Researcher: The target is a type II toxin-antitoxin system RelE/ParE family toxin from Lysobacter: MIRFAPRAVADLEALHAYLSRHAGYVRADHELASLVDWCGSFSIFPHRGTLRDDVLPGLRVAHHRERTAVALRVDEAHARVAILAVYPRGRDVDAALQTIGA

The starting nanobody, numbered sequentially along its chain, is: QVQLQESGGGLVQAGGSLRLSCAASGTTFRIGNAGWYRQAPGKERELVAGILSDGSTLYADSVKSRFTISRDNAKNTVYLQMNSLKPEDTAVYYCAALFRGSPTKVYWGQGTQVTVSS

Folding the sequences together gives this model.
């Protein structure tokens, strides 16, 4: 089971607004659907991306199409995945992660 | 009722081949992300192969080059072609999938037995 935290929902809304402005609604909708679908794949293939246990136990960072970074947490014991944040291309992910544990 | 049904398992001699199928029924939605897992007696369930919604694939090191995952969207079916089978491939094989537009629910098949004899 996968869940999107409130921070991640807000990040997705901001990304959609950005893409709508620069590429139009049709492409923005398609890109977001692709990203959300890819996030769901962690329910089947959870052991991808980079472990960041140094930031938060169970935290992983993975990149969709080498552009969008997603911070997520895998609870293998309960087969649950939480999407915690979404970072657009060009974001300093290491700096951004400092706020995820707060 | 949405169901995933595995088929194609059985008994085969080492060096032989089998093709597993995982067909979705009871839904109008297409399989998006899917994978094959296996579990041998006394062992942990392990990922064997996966196919993502965009068509990209991934494989366990133990099966790379011998197994191929593929999809037929018209039949809403995922396949696992298993070549050069070894006794250590003996396990119950499970299909797991998410449907497009429904990213939060994973569906599992009942499993199909594969037995590779020497």

Modeller: All structures and outcomes here come from computation, not from laboratory measurement.

Researcher: What does F29S/L52S do to the binder? F29 in CDR1 has no steady contact, while L52 in CDR2 rests against the target's F45.

Modeller: It is a predicted gain and becomes the incumbent. S29 makes no steady contact either, and S52 still meets F45. Binder S53 gains a hydrogen bond to the target's W38 backbone, and binder L58 reaches target R48. A smaller residue 52 may let CDR2 settle closer, though neither mutation is tested alone.

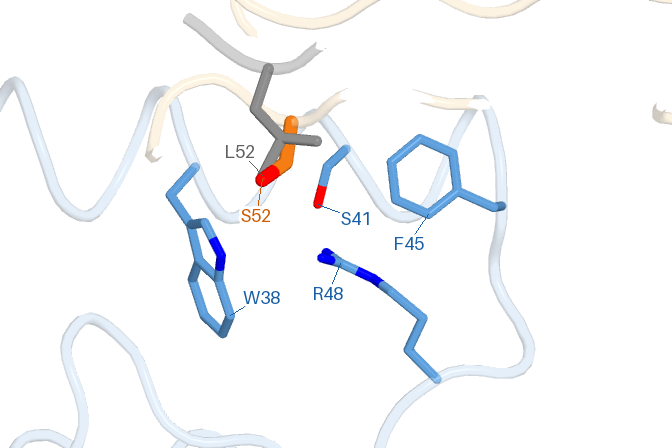
L52S beside target W38, S41, F45 and R48, with the old side chain gray, the new one orange and target residues blue. Throughout, dashed lines are the polar contacts of just the one model drawn; the text goes by what most predictions agree on, which may be fewer bonds.

Researcher: And N33H? This CDR1 asparagine hydrogen-bonds to the target's D37 backbone and lies against its S41.

Modeller: The predicted loss is large. Histidine keeps both contacts and adds a bond to D37, but binder S53 and G101 lose their bonds to target W38 and D37. The ring may displace the neighbouring loops.

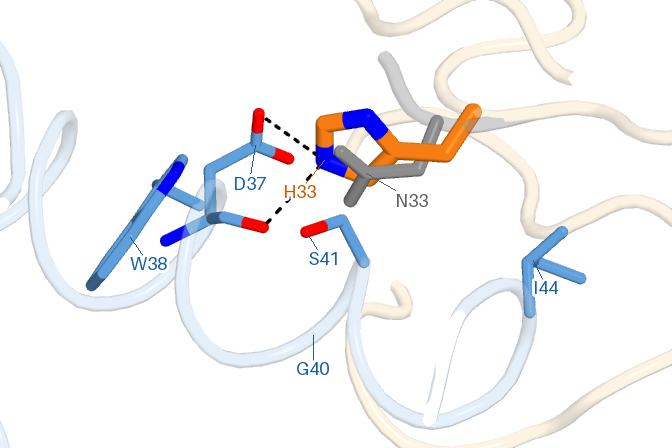
N33H with target D37, W38, G40, S41 and I44.

Researcher: What about S52N, at the serine touching target F45?

Modeller: It is predicted to be very damaging. Asparagine still touches F45, but binder S53 loses its bond to target W38, suggesting there is little spare room here.

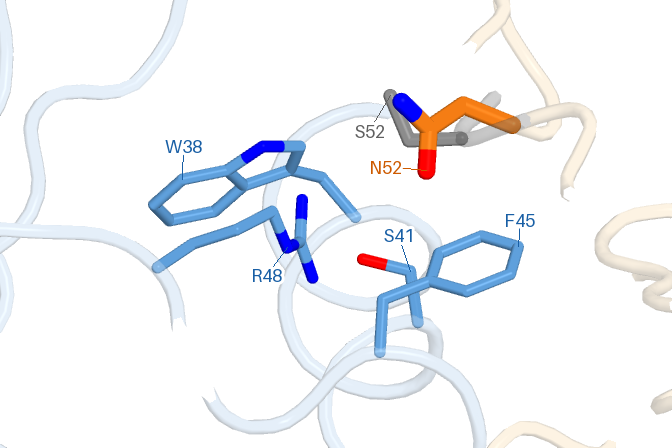
S52N with target W38, S41, F45 and R48.

Researcher: S53Y replaces the CDR2 serine bonded to the target's W38 backbone. How does it fare?

Modeller: It brings a large predicted loss. Tyrosine lies against target D37 and W38, and binder R100 gains a salt bridge with D37. These apparently cannot make up for the close backbone bond that serine allows.

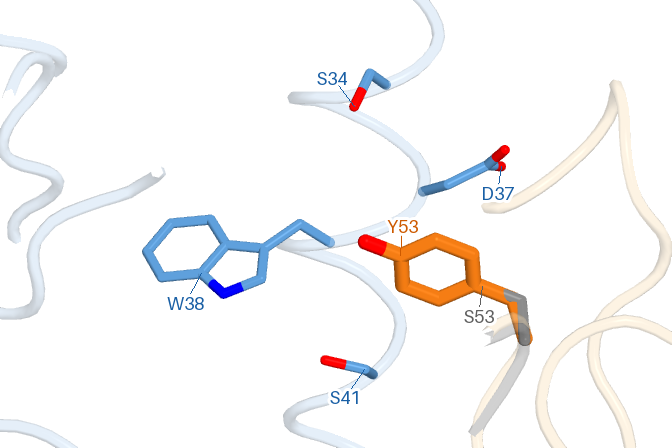
S53Y with target S34, D37, W38 and S41, the old binder laid onto the new pose.

Researcher: Take S52R/T104I. S52 touches target F45, and T104 in CDR3 touches target I2.

Modeller: The pair is predicted to be highly damaging, and no reliable binding arrangement emerges. Arginine may crowd position 52, but its effect cannot be separated from the isoleucine's.

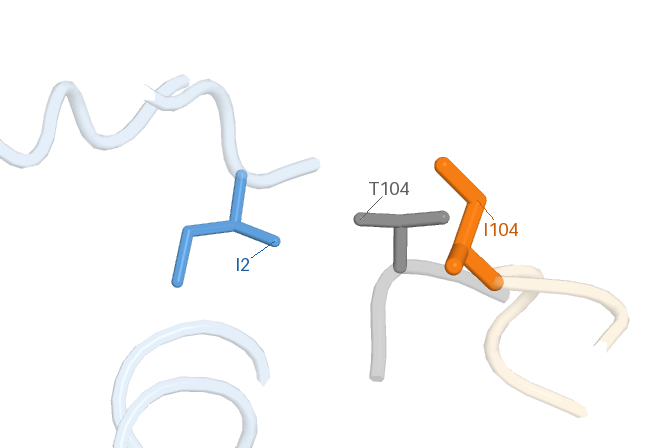
T104I near target I2, the mutant laid onto the earlier design's pose.

Researcher: What happens with S56E? This CDR2 serine hydrogen-bonds to target R48.

Modeller: That is predicted to be advantageous, so the incumbent now carries F29S/L52S/S56E. Glutamate forms a salt bridge with R48 and a hydrogen bond to target W38. Binder D54 also gains a hydrogen bond to target H64 and a salt bridge with R65. The longer, acidic side chain probably anchors the loop against this basic patch.

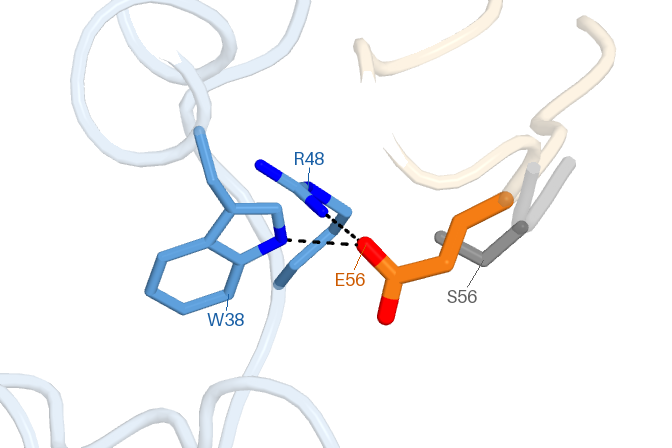
S56E with target W38 and R48.

Researcher: How about G101N in CDR3, where glycine's backbone bonds to target D37?

Modeller: A large loss is predicted. N101 has no steady contact, and the interface shifts. Binder Y37 trades the target's I44 backbone for that of S43, binder S53 switches from target W38 to D37, and binder L47 leaves target F45. The loop may need a backbone shape that favors glycine.

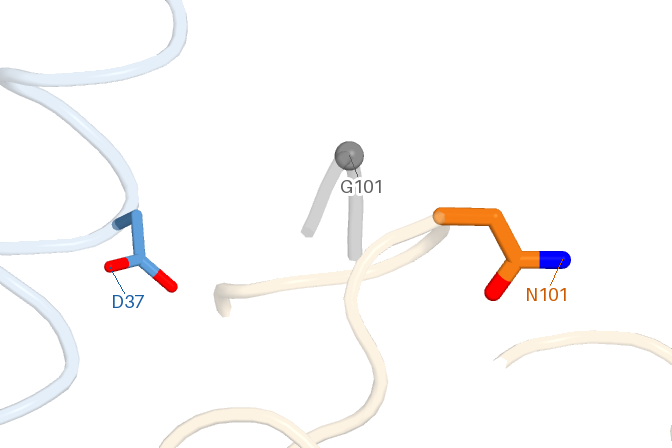
G101N near target D37.

Researcher: And D54Q? The aspartate touches target W38, bonds to H64 and pairs with R65.

Modeller: It is predicted to be severely damaging, with no dependable placement on the target. Glutamine is longer and neutral, so it cannot supply the salt bridge that probably helps hold CDR2.

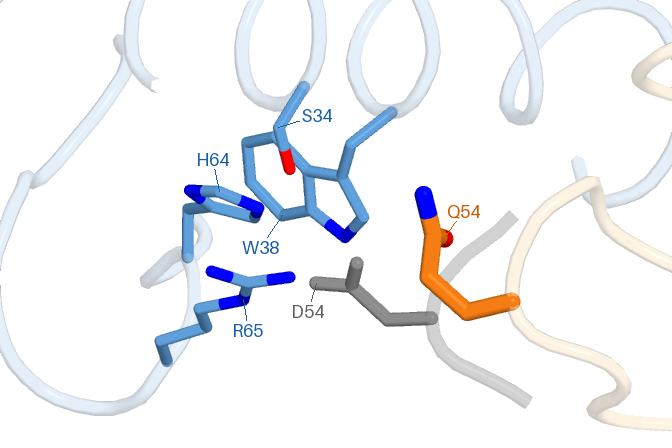
D54Q with target S34, W38, H64 and R65.

Researcher: What does G101L do at the glycine bonded to target D37?

Modeller: It gives a large predicted loss. Leucine finds no steady partner, and binder Y37, L47 and S53 shift as they do with asparagine, although binder T104 gains a backbone bond with target I2. Polar and nonpolar replacements behave alike, which points to the added side chain itself.

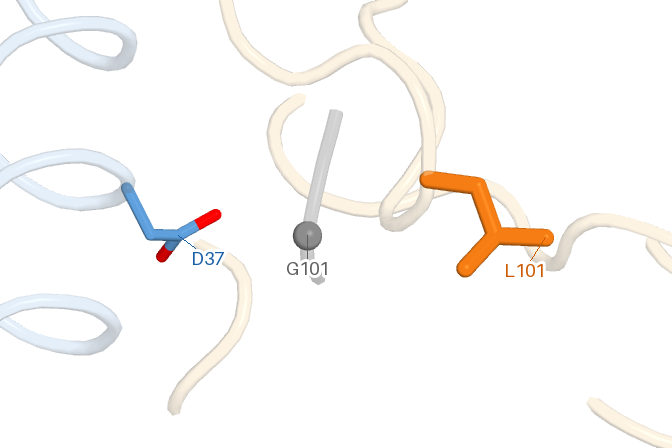
G101L near target D37.

Researcher: D54S puts a smaller residue where aspartate meets target W38, H64 and R65. What follows?

Modeller: The predicted loss is large, and the complex cannot be modelled with confidence. Both a shorter and a longer neutral residue fare badly, so the charge probably matters.

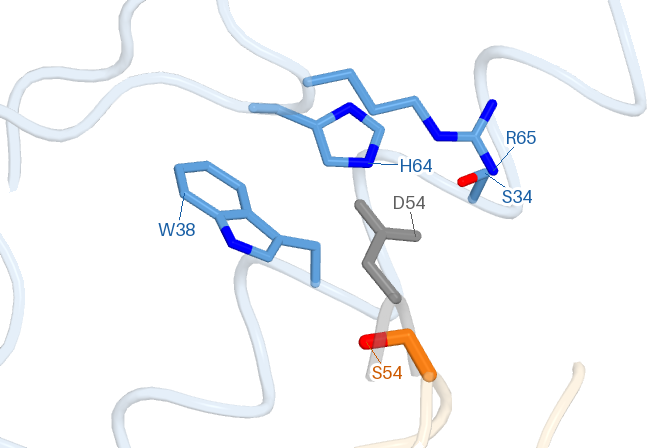
D54S with target S34, W38, H64 and R65.

Researcher: What of N33L, given asparagine's contacts with the target's D37 backbone and S41?

Modeller: Leucine is predicted to be very damaging and leaves the binding arrangement uncertain. It is close to asparagine in size, but its side chain cannot hydrogen-bond.

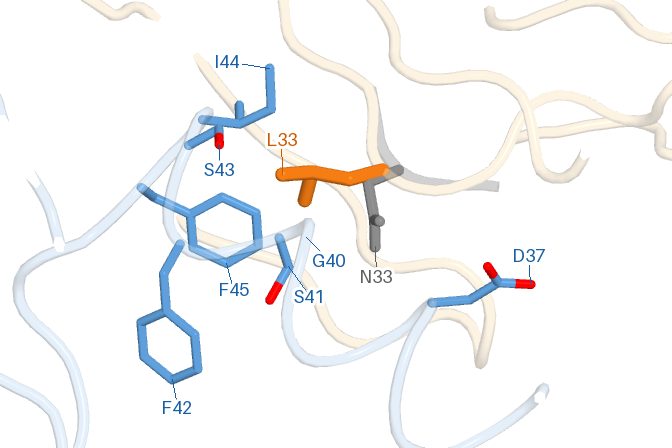
N33L near target D37 and G40 through F45, the mutant laid onto the earlier design's pose.

Researcher: Consider G101Y/S102G. G101 bonds to target D37, which S102 only grazes.

Modeller: Together they give a large predicted loss. Y101 reaches target A33 but lacks the D37 bond, and G102 has no steady contact. Binder D54, L98 and P103 lose their packing against target W38, S43 and V36, respectively. A glycine next door evidently does not compensate, though its own effect is unknown.

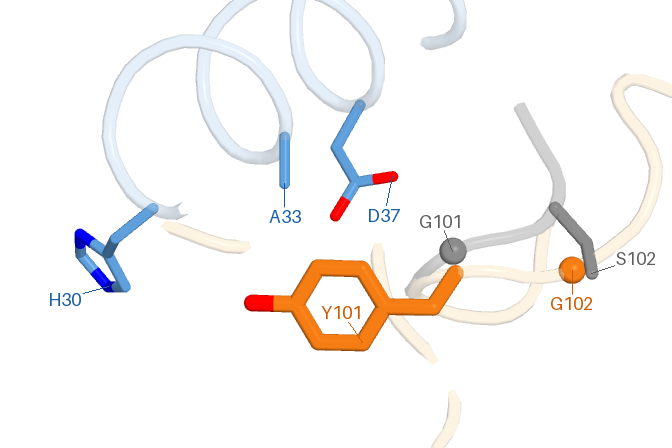
G101Y/S102G with target H30, A33 and D37.

Researcher: And N33D, where asparagine sits against target S41 and bonds to the D37 backbone?

Modeller: It is predicted to be highly damaging, with no trustworthy complex. Aspartate keeps the shape but loses the hydrogen-bond donor and brings negative charge near D37. Taken with histidine and leucine, this suggests the site needs a compact, neutral donor.

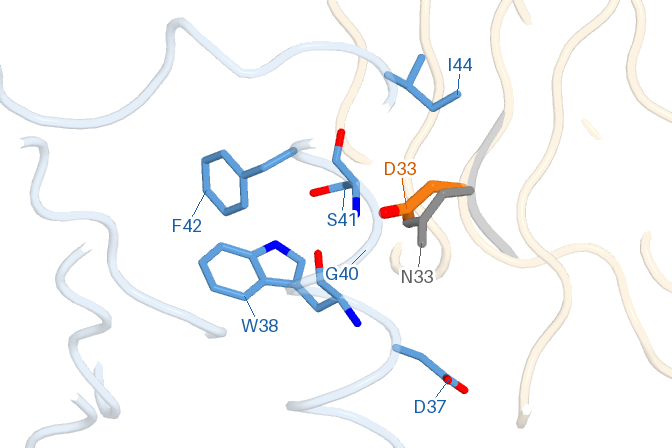
N33D near target D37, W38, G40, S41, F42 and I44, the mutant laid onto the earlier design's pose.

Researcher: What about S52L/D54S? In the incumbent, S52 only brushes target W38, S41 and F45, while D54 engages W38, H64 and R65.

Modeller: A large predicted loss results. L52 lies against F45, but S54 has no steady contact. Binder S53 and E56 lose their bonds to W38, and E56 its salt bridge with target R48. D54S is very damaging alone, so leucine's share is unclear.

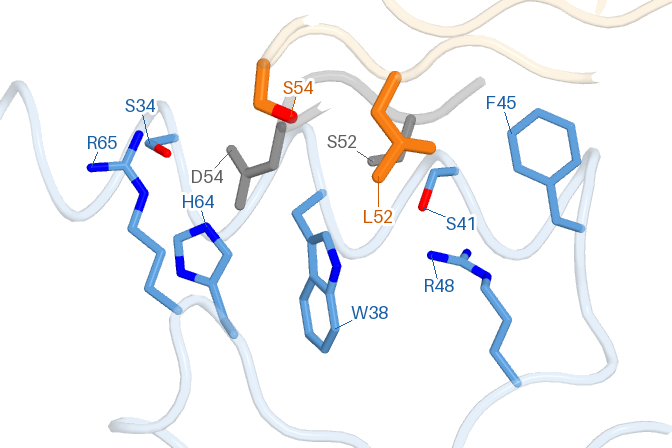
S52L/D54S with target S34, W38, S41, F45, R48, H64 and R65.

Researcher: How does S52V/F99W do? S52 lightly touches target W38, S41 and F45, and F99 in CDR3 skims target D37.

Modeller: It is predicted to be very damaging. Valine packs against S41 and F45, and W99 still only skims D37. Binder S53 loses its W38 bond, and binder D54 loses W38 and H64. That fits crowding at 52, although tryptophan may contribute.

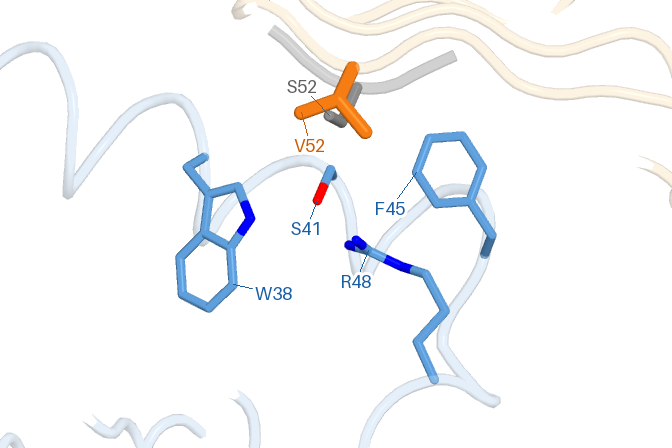
S52V with target W38, S41, F45 and R48.

Researcher: And E56S/L58I in CDR2? E56 bonds to target W38 and pairs with R48, while L58 lies against target F45 and R48.

Modeller: This is a predicted loss, though a more moderate one. I58 keeps both contacts, but S56 hardly reaches R48, and binder D54 loses its bonds to target H64 and R65. This mirrors S56E, so losing glutamate is the likelier cause.

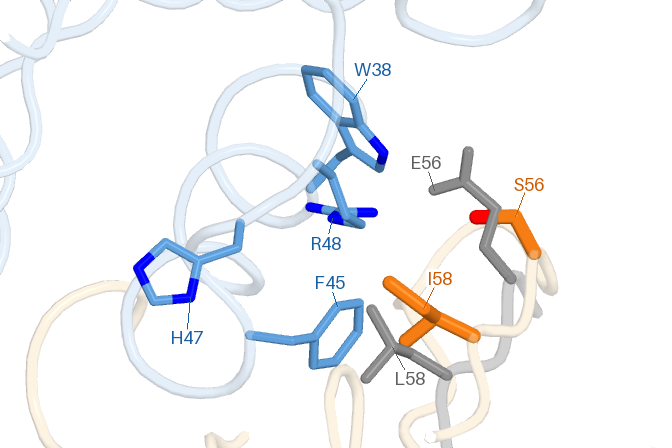
E56S/L58I with target W38, F45, H47 and R48.

Researcher: What does L98Q do? This CDR3 leucine packs against target G40, S43 and I44.

Modeller: It is predicted to be advantageous and becomes the incumbent. Glutamine still packs against G40 and I44 and adds a hydrogen bond to the G40 backbone. Binder E56, P103 and V106 gain packing against target R48, D37 and I44, respectively. Glycine leaves the helix backbone accessible, which probably suits a long side chain with a polar tip.

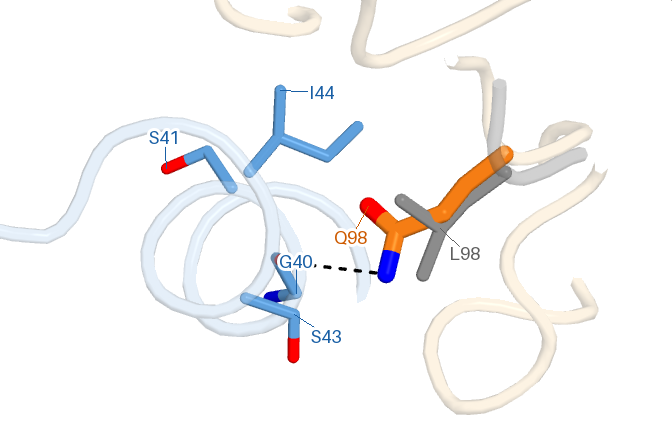
L98Q with target G40, S41, S43 and I44.

Researcher: Which design is best overall?

Modeller: F29S/L52S/S56E/L98Q, a large predicted gain over the start, with a confidently modelled interface: QVQLQESGGGLVQAGGSLRLSCAASGTTSRIGNAGWYRQAPGKERELVAGISSDGETLYADSVKSRFTISRDNAKNTVYLQMNSLKPEDTAVYYCAAQFRGSPTKVYWGQGTQVTVSS

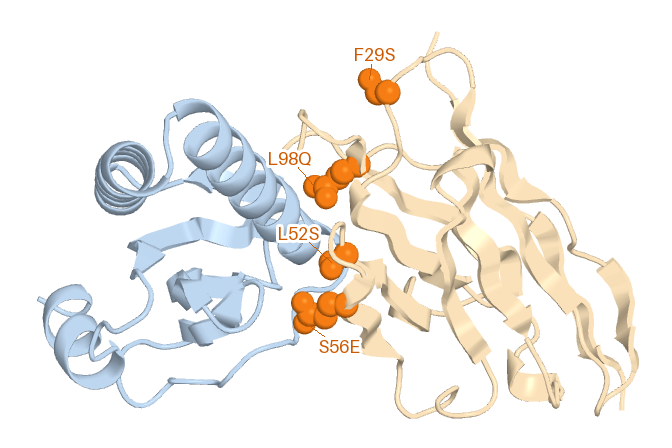
The final complex, with the target pale blue, the binder pale orange and side chains that differ from the start as orange spheres.

Researcher: So what does this target want from a binder?

Modeller: The predictions favor acidic residues at binder 54 and 56, facing the target's R65, H64, R48 and W38. They also favor hydrogen bonds to the target's helix backbone, from binder N33 to D37, Q98 to G40 and Y37 to I44. Nonpolar contacts complete the interface, with binder L47 and L58 on target F45, P103 on V36 and V106 on I44, while T104 meets I2.

Small residues are favored where the loops seem to approach closely: serine at binder 52 and 53, and glycine at 101, whose backbone bonds to target D37. The predictions argue against adding bulk there, neutralizing 54 or 56, or replacing N33, even with a residue of similar shape. An extra local contact tends not to pay when neighbouring hydrogen bonds are lost.